# Substitutions in a minibinder against an oomycete SET domain-containing protein

The target is a SET domain-containing protein from Oomycota.

Target sequence: MSSSVEGVVTTTGSDGARAVQDGVEMRPSLIPGAGMGLFATRAHKRGDVVCEYVGTIFPNKVAWKRTDKAYLMKLGEGKYVDALEHPEVLARYINDCRRRAEYNVVFDKRPSEDRALVIALRDIGVDEELYVDYGRFYWIAYNLLHPEHPVR

Starting binder: MTYFERFQKLSPERQEAALELMLLFLKEDKFPDVEFTEAQEERILRKLRSPEFFEEVFSDMLLPR

Every structure and every change in binding described here is a computed prediction, unconfirmed by measurement.

## Variant 1: L24F and M61F

Binder Leu24 rests on target Phe137, while binder Met61 touches the target's Phe137 and Ala141 and shares a backbone hydrogen bond with its Tyr138. With both changed to phenylalanine, predicted binding suffers greatly.

No reliable bound arrangement emerges. Added rings may crowd target Phe137, though either substitution could be responsible. The starting design remains the incumbent, the best so far and the basis for the next variant.

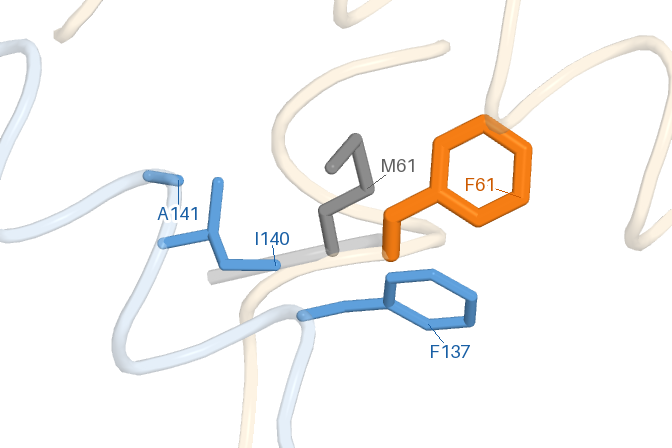
M61F, with the old side chain gray, the new one orange, and target Phe137, Ile140 and Ala141 blue. In every panel, a dashed line is a polar contact in that particular model; the text counts only contacts that most of the models share.

## Variant 2: R14F

Arg14, in the binder's second helix, only grazes target Pro147. Compared with the incumbent, R14F is predicted to reduce affinity sharply.

The variant cannot be placed on the target with confidence, and so faint an original contact does not explain why. Arginine stays.

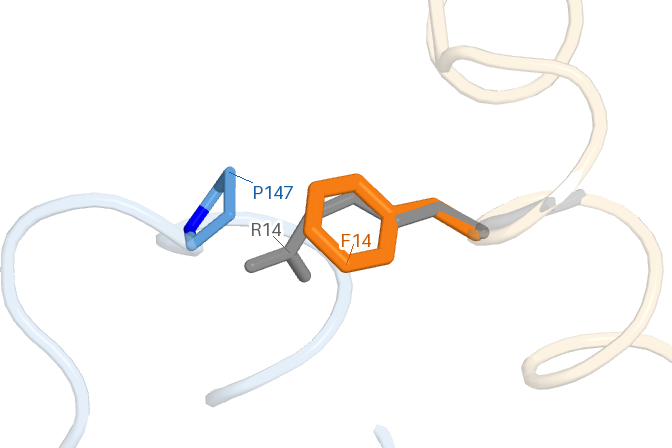
R14F, laid onto the earlier design's pose, beside target Pro147.

## Variant 3: L63A and R65Q

In the binder's tail, Leu63 lies against target Leu72, Lys74 and Tyr80. Binder Arg65 touches target Tyr134 and Gly135, and its backbone hydrogen-bonds to target Lys109 and Tyr134. As long as L63A and R65Q are included, the binder is expected to outbind the incumbent by a wide margin.

Binder Ala63 now meets target Met73, and binder Gln65 keeps both backbone bonds. Elsewhere, binder Leu21 gains target Phe137 and Ala141, and binder Leu10 gains target Pro147, although binder Arg6 loses its hydrogen bond to target Leu145. A slimmer tail may let the whole binder settle better. Both substitutions carry forward, with their shares of the gain unknown.

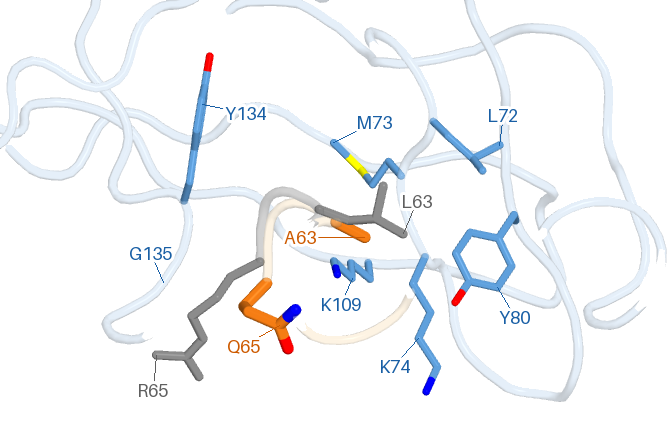
L63A and R65Q among target Leu72, Met73, Lys74, Lys109 and Tyr134.

## Variant 4: L24Q

Binder Leu24 offers target Phe137 a nonpolar surface on the second helix. With L24Q, predicted binding is essentially unaffected.

Glutamine still touches the ring, suggesting that its methylene groups can serve in place of leucine. The incumbent stands.

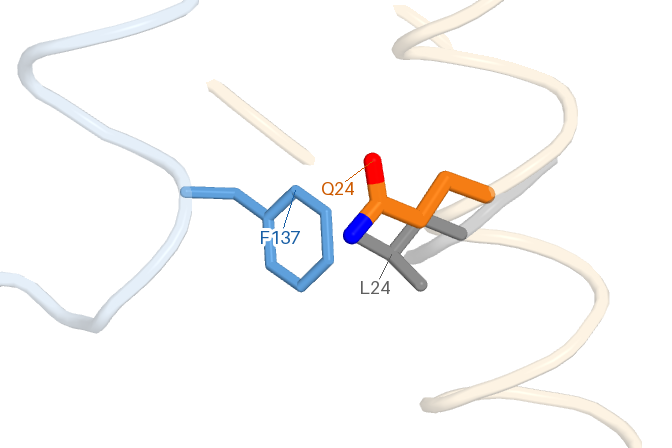
L24Q beside target Phe137.

## Variant 5: E55F and A63L

Glu55, in the binder's fourth helix, touches target Trp64 and forms a salt bridge with target Lys69; binder Ala63 contacts target Met73. Relative to the incumbent, E55F with A63L is predicted to reduce affinity severely.

No dependable complex results, and neither is kept. Restoring leucine may undo the tail's fit, but phenylalanine also removes a charge partner for target Lys69.

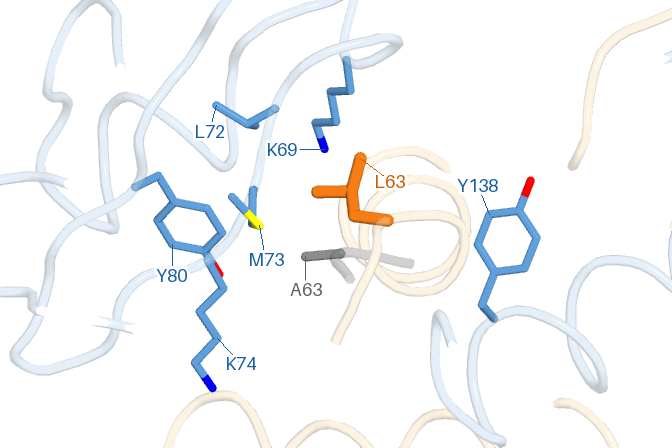
A63L near target Leu72, Met73, Lys74 and Tyr80.

## Variant 6: Y3D, E56M and F58L

Binder Tyr3 touches target Lys69 and Leu145, binder Glu56 lies on target Trp64, and binder Phe58 covers target Ala141 and Leu145. With all three substitutions included, the binder is expected to fall far short of the incumbent.

Binder Asp3 gains a salt bridge to target Lys69 and Met56 stays on the tryptophan, but binder Leu58 misses target Ala141. Binder Leu21 also loses target Phe137 and Ala141, and binder Asp29 its bridge to target Arg136. The new charge pair apparently cannot offset this loosening, and the set is dropped.

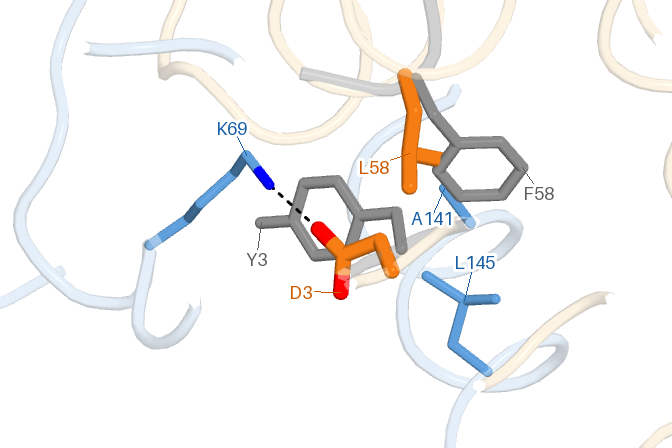
Y3D and F58L with target Lys69, Ala141 and Leu145.

## Variant 7: E56M and F58L

Binder Glu56, on target Trp64, and binder Phe58, on target Ala141 and Leu145, now change without Y3D. For this pair, predicted binding suffers heavily.

Both new side chains keep those partners, and a backbone bond to target Tyr138 appears, yet binder Leu21 and Asp29 lose the same contacts as before. Y3D is therefore unnecessary for the setback, which may reflect a shifted second helix. The incumbent is unchanged.

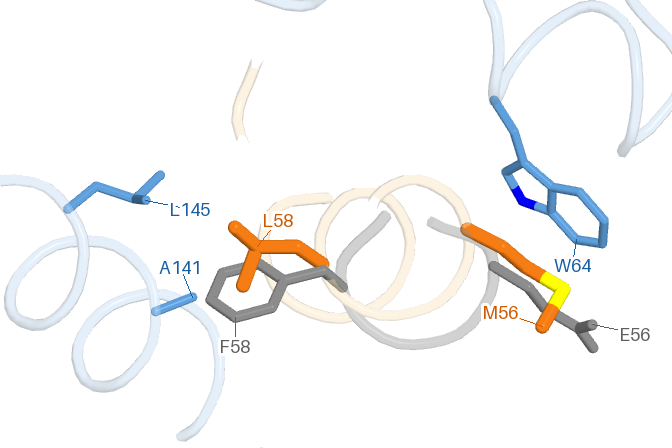
F58L and E56M with target Trp64, Ala141 and Leu145.

## Variant 8: D29E, M61Q and A63G

Binder Asp29 pairs with target Arg136 and touches target Phe137. Binder Met61 sits on target Phe137 and Ala141, and binder Ala63 on target Met73. Against the incumbent, these substitutions are predicted to lower affinity greatly.

The binder's placement becomes uncertain, and none is retained. Possibly an amide suits the nonpolar patch poorly, or glycine leaves the tail too flexible.

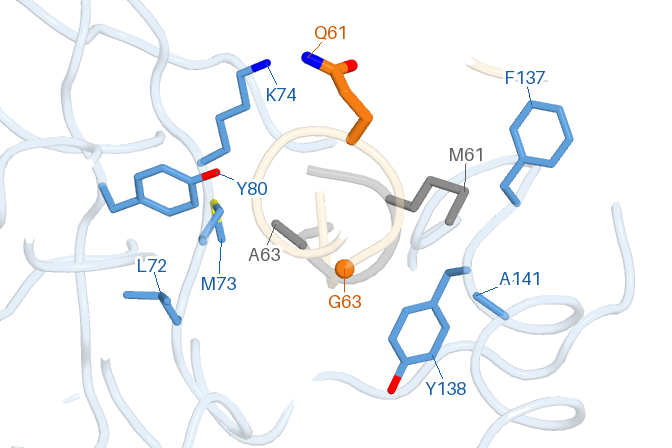
A63G and M61Q near target Met73, Phe137, Tyr138 and Ala141.

## Variant 9: S59W, P64F and Q65D

Binder Ser59 touches target Trp64 and Lys69, and binder Pro64 nestles among target Met73, Phe107 and Tyr134. The backbones of binder Pro64 and Gln65 both bond to target Lys109. While it carries these substitutions, the binder is expected to underperform the incumbent badly.

The new rings reach more of the target, and binder Asp65 pairs with target Lys74. However, the bonds to target Lys109 and the packing on target Pro147 disappear. Bulk probably forces a different fit, so a broader contact surface need not help. The set is discarded.

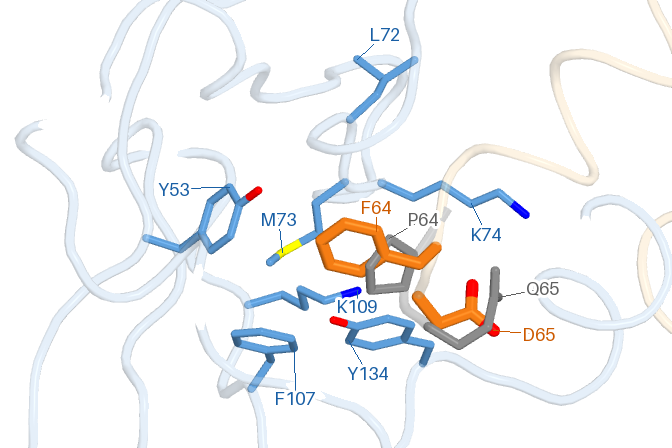
P64F and Q65D among target Tyr53, Met73, Lys74, Phe107, Lys109 and Tyr134.

## Variant 10: S59T

Binder Ser59 faces target Trp64 and Lys69 from the fourth helix. With S59T, predicted binding improves.

Threonine keeps both contacts, reaches target Tyr80 and hydrogen-bonds to target Lys69. Its extra methyl group plausibly fills a small gap while orienting the hydroxyl. This variant becomes the incumbent.

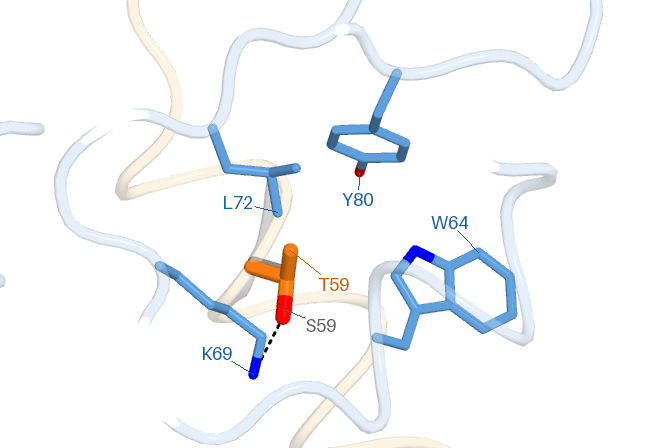
S59T with target Trp64, Lys69, Leu72 and Tyr80.

## Variant 11: E28Q and T59I

Binder Glu28 forms a salt bridge with target Arg136, and binder Thr59 hydrogen-bonds to target Lys69. Compared with the incumbent, E28Q with T59I is predicted to weaken affinity drastically.

No trustworthy pose is found. Each substitution roughly preserves shape while removing a charge or a hydroxyl, which suggests that at least one of those groups matters. Neither is adopted.

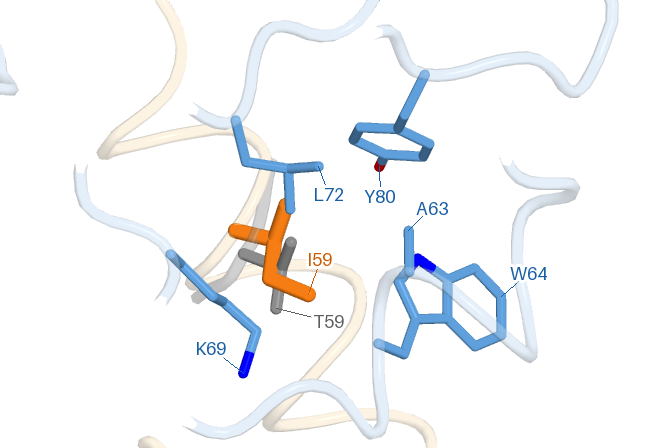
T59I near target Trp64, Lys69 and Tyr80.

## Variant 12: D29S and E55R

In the incumbent, Asp29 leans on target Phe137 and Glu55 pairs with target Lys69. With D29S and E55R in place, the binder is expected to trail far behind.

Binder Ser29 scarcely reaches the ring, and binder Arg55 lies on target Trp64 without the salt bridge. Binder Leu21 again loses target Phe137 and Ala141. Positive charge near the lysine and thinner packing may both contribute. The incumbent stays.

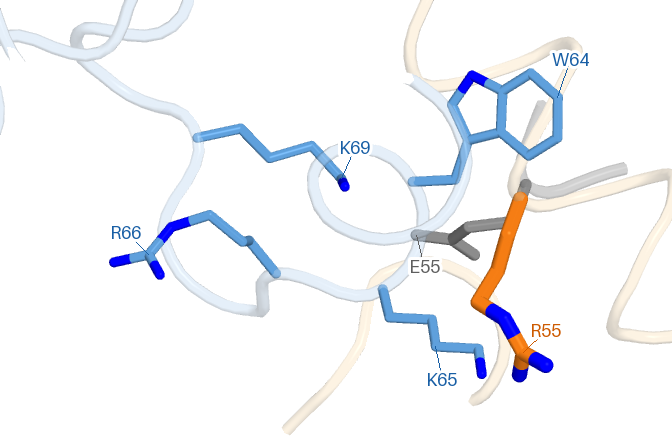
E55R with target Trp64, Lys65, Arg66 and Lys69.

## Variant 13: Y3D and F58L

Binder Tyr3 and Phe58 share target Leu145, and also touch target Lys69 and Ala141 respectively. In the case of Y3D with F58L, modelled binding suffers greatly.

Aspartate again bridges to target Lys69, while binder Leu58 loses target Ala141 and binder Leu21 loses both that residue and target Phe137. F58L is common to three similar setbacks, making it the likely cause, although it is never tested alone. The pair is dropped.

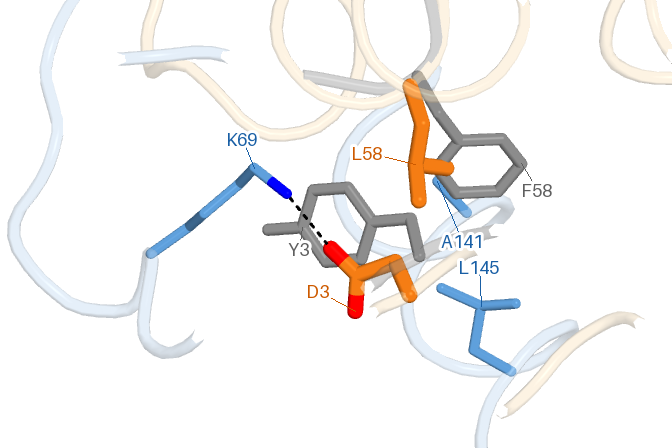
Y3D and F58L beside target Lys69, Ala141 and Leu145.

## Variant 14: T37S, E56Q and M61I

Binder Thr37 lies in a loop with no lasting target contact. Binder Glu56 touches target Trp64, and binder Met61 target Phe137 and Ala141. Together, the substitutions are predicted to enhance affinity over the incumbent.

Binder Ser37 remains uninvolved, Gln56 keeps the tryptophan contact, and Ile61 keeps only target Phe137. Binder Asp60 gains a hydrogen bond to target Tyr80. A compact aliphatic side chain may seat the fourth helix better, but no substitution is isolated. All three carry forward.

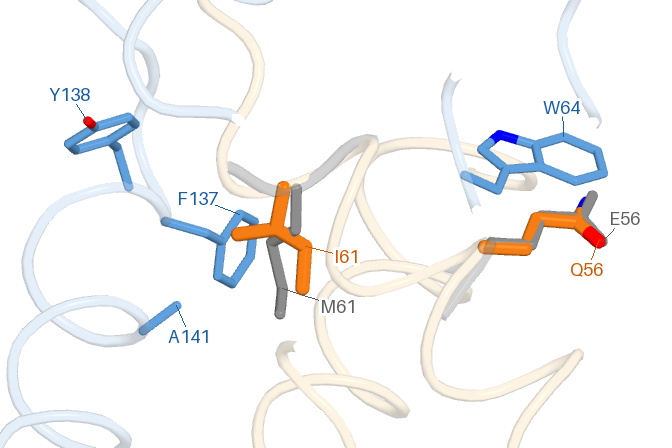
M61I and E56Q with target Trp64, Phe137, Tyr138 and Ala141.

## Variant 15: A18V, E42Q and S50E

Binder Ala18 just brushes target Leu144, while binder Glu42 and Ser50 have no consistent target partners. With these substitutions included, the binder is expected to track the incumbent closely.

Valine makes fuller contact with target Leu144, apparently to little effect, and the other two remain outside the interface. None is kept.

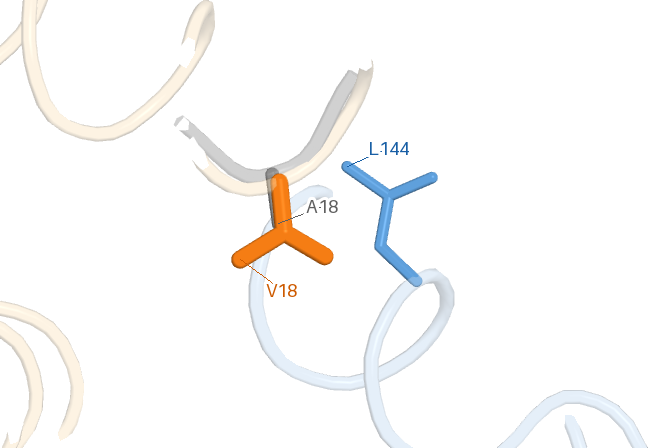
A18V beside target Leu144.

## Variant 16: E28K and Q56F

Binder Glu28 pairs with target Arg136, and binder Gln56 rests on target Trp64. With E28K and Q56F, predicted binding suffers.

Phenylalanine still meets the tryptophan, but lysine only skims target Arg136 and Phe137, and binder Asp60 loses its bond to target Tyr80. Reversing the charge opposite an arginine is a plausible cause, though Q56F may contribute. The incumbent holds.

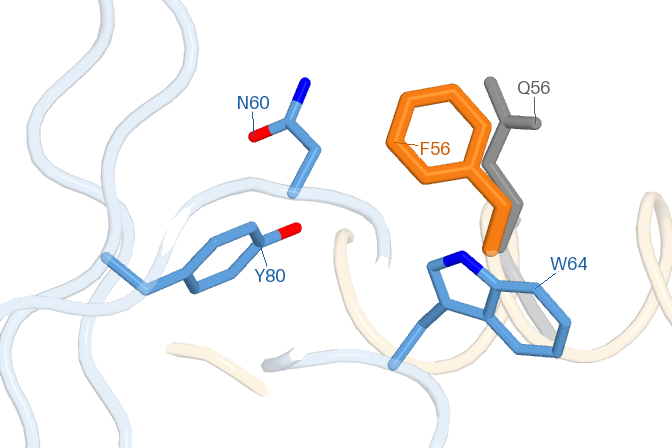
Q56F with target Asn60, Trp64 and Tyr80.

## Variant 17: F58M and D60E

Binder Phe58 covers target Ala141 and Leu145; binder Asp60 bridges to target Lys74 and hydrogen-bonds to target Tyr80. Relative to the incumbent, F58M with D60E is predicted to enhance affinity.

Methionine keeps target Leu145 and glutamate keeps the salt bridge, while their contacts with target Ala141 and Tyr80 lapse. These changes do not explain the gain, though flexible side chains might fit with less strain. Both join the incumbent.

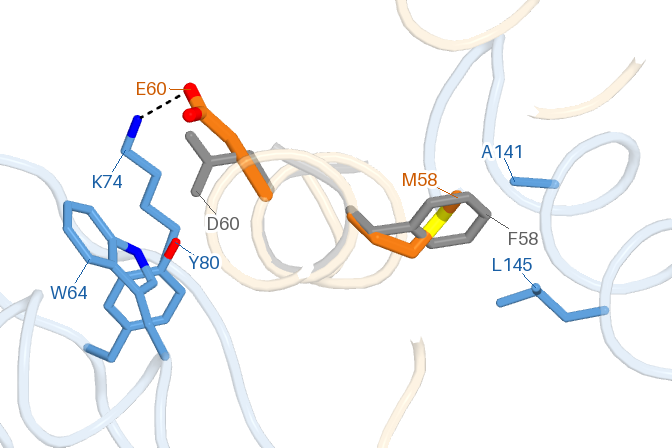
D60E and F58M near target Lys74, Tyr80, Ala141 and Leu145.

## Variant 18: R14Y

Binder Arg14 now lies against target Pro147. As long as R14Y is included, the binder is expected to roughly match the incumbent.

Tyrosine keeps that contact and adds target Leu144. An aromatic ring thus seems tolerable here; the contrast with R14F could reflect the hydroxyl or the intervening substitutions. Arginine is retained.

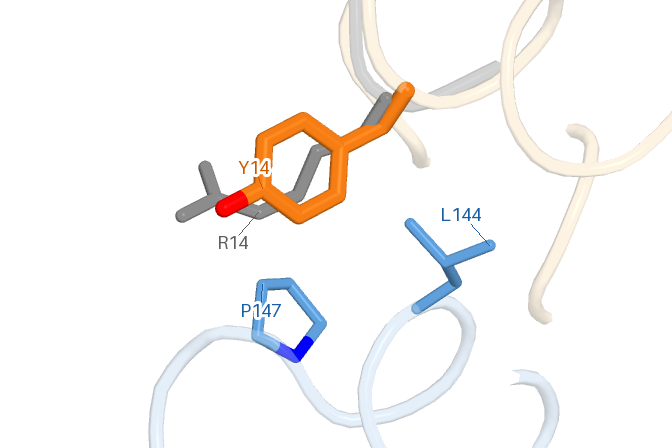
R14Y with target Leu144 and Pro147.

## Variant 19: Y3V and E55M

Binder Tyr3 touches target Lys69 and Leu145, and binder Glu55 bridges to the same lysine. As for Y3V with E55M, predicted binding is about unchanged.

Valine keeps both contacts, methionine lies on target Trp64 and Lys65, and binder Glu52 gains a salt bridge to target Lys61. These may compensate for the lost charge pair. Neither substitution is kept.

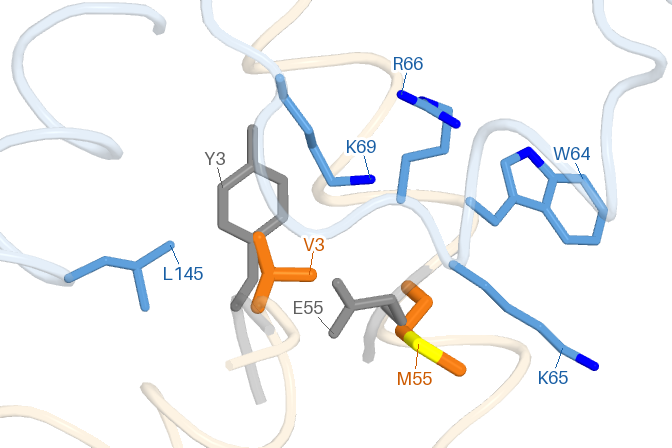
Y3V and E55M near target Trp64, Lys65, Lys69 and Leu145.

## The design with T37S, E56Q, F58M, S59T, D60E, M61I, L63A and R65Q

Variant 17 is the best overall, with a confidently modelled interface and far better predicted binding than the starting design.

Final binder: MTYFERFQKLSPERQEAALELMLLFLKEDKFPDVEFSEAQEERILRKLRSPEFFEQVMTEILAPQ

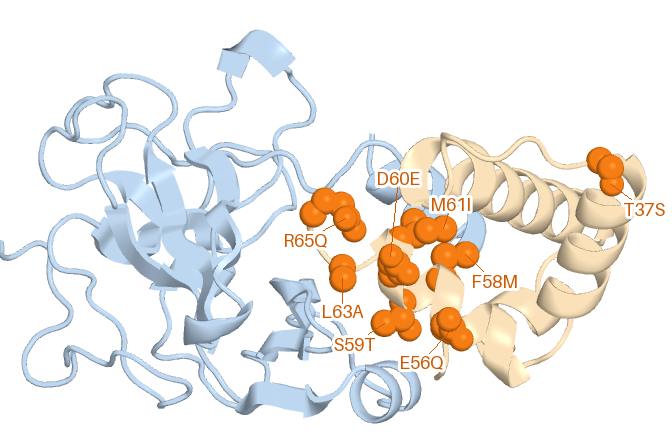
The final complex, with the target pale blue, the binder pale orange and side chains that differ from the start as orange spheres.

## What this target wants from a binder

The predictions favor nonpolar cover for the target helix running from Phe137 to Leu145, supplied by binder Leu21, Phe25, Met58, Ile61 and Leu62. Around it they favor acidic side chains, with binder Glu28 and Asp29 facing target Arg136 and binder Glu60 facing target Lys74. Threonine at binder position 59, small and able to hydrogen-bond to target Lys69, gives the only gain traced to a single substitution.

In the tail, the predictions favor compact binder Ala63 and Pro64 against target Met73, followed by Gln65, with backbone bonds to target Lys109 and Tyr134. Binder positions 3, 18 and 24 appear to allow some variation.

They disfavor binders with leucine at 58, tryptophan or isoleucine at 59, phenylalanine or glutamine at 61, a bulky tail, or positive charge at 28 or 55. Each of these warnings comes from combined substitutions, so the blame on any one position remains an inference.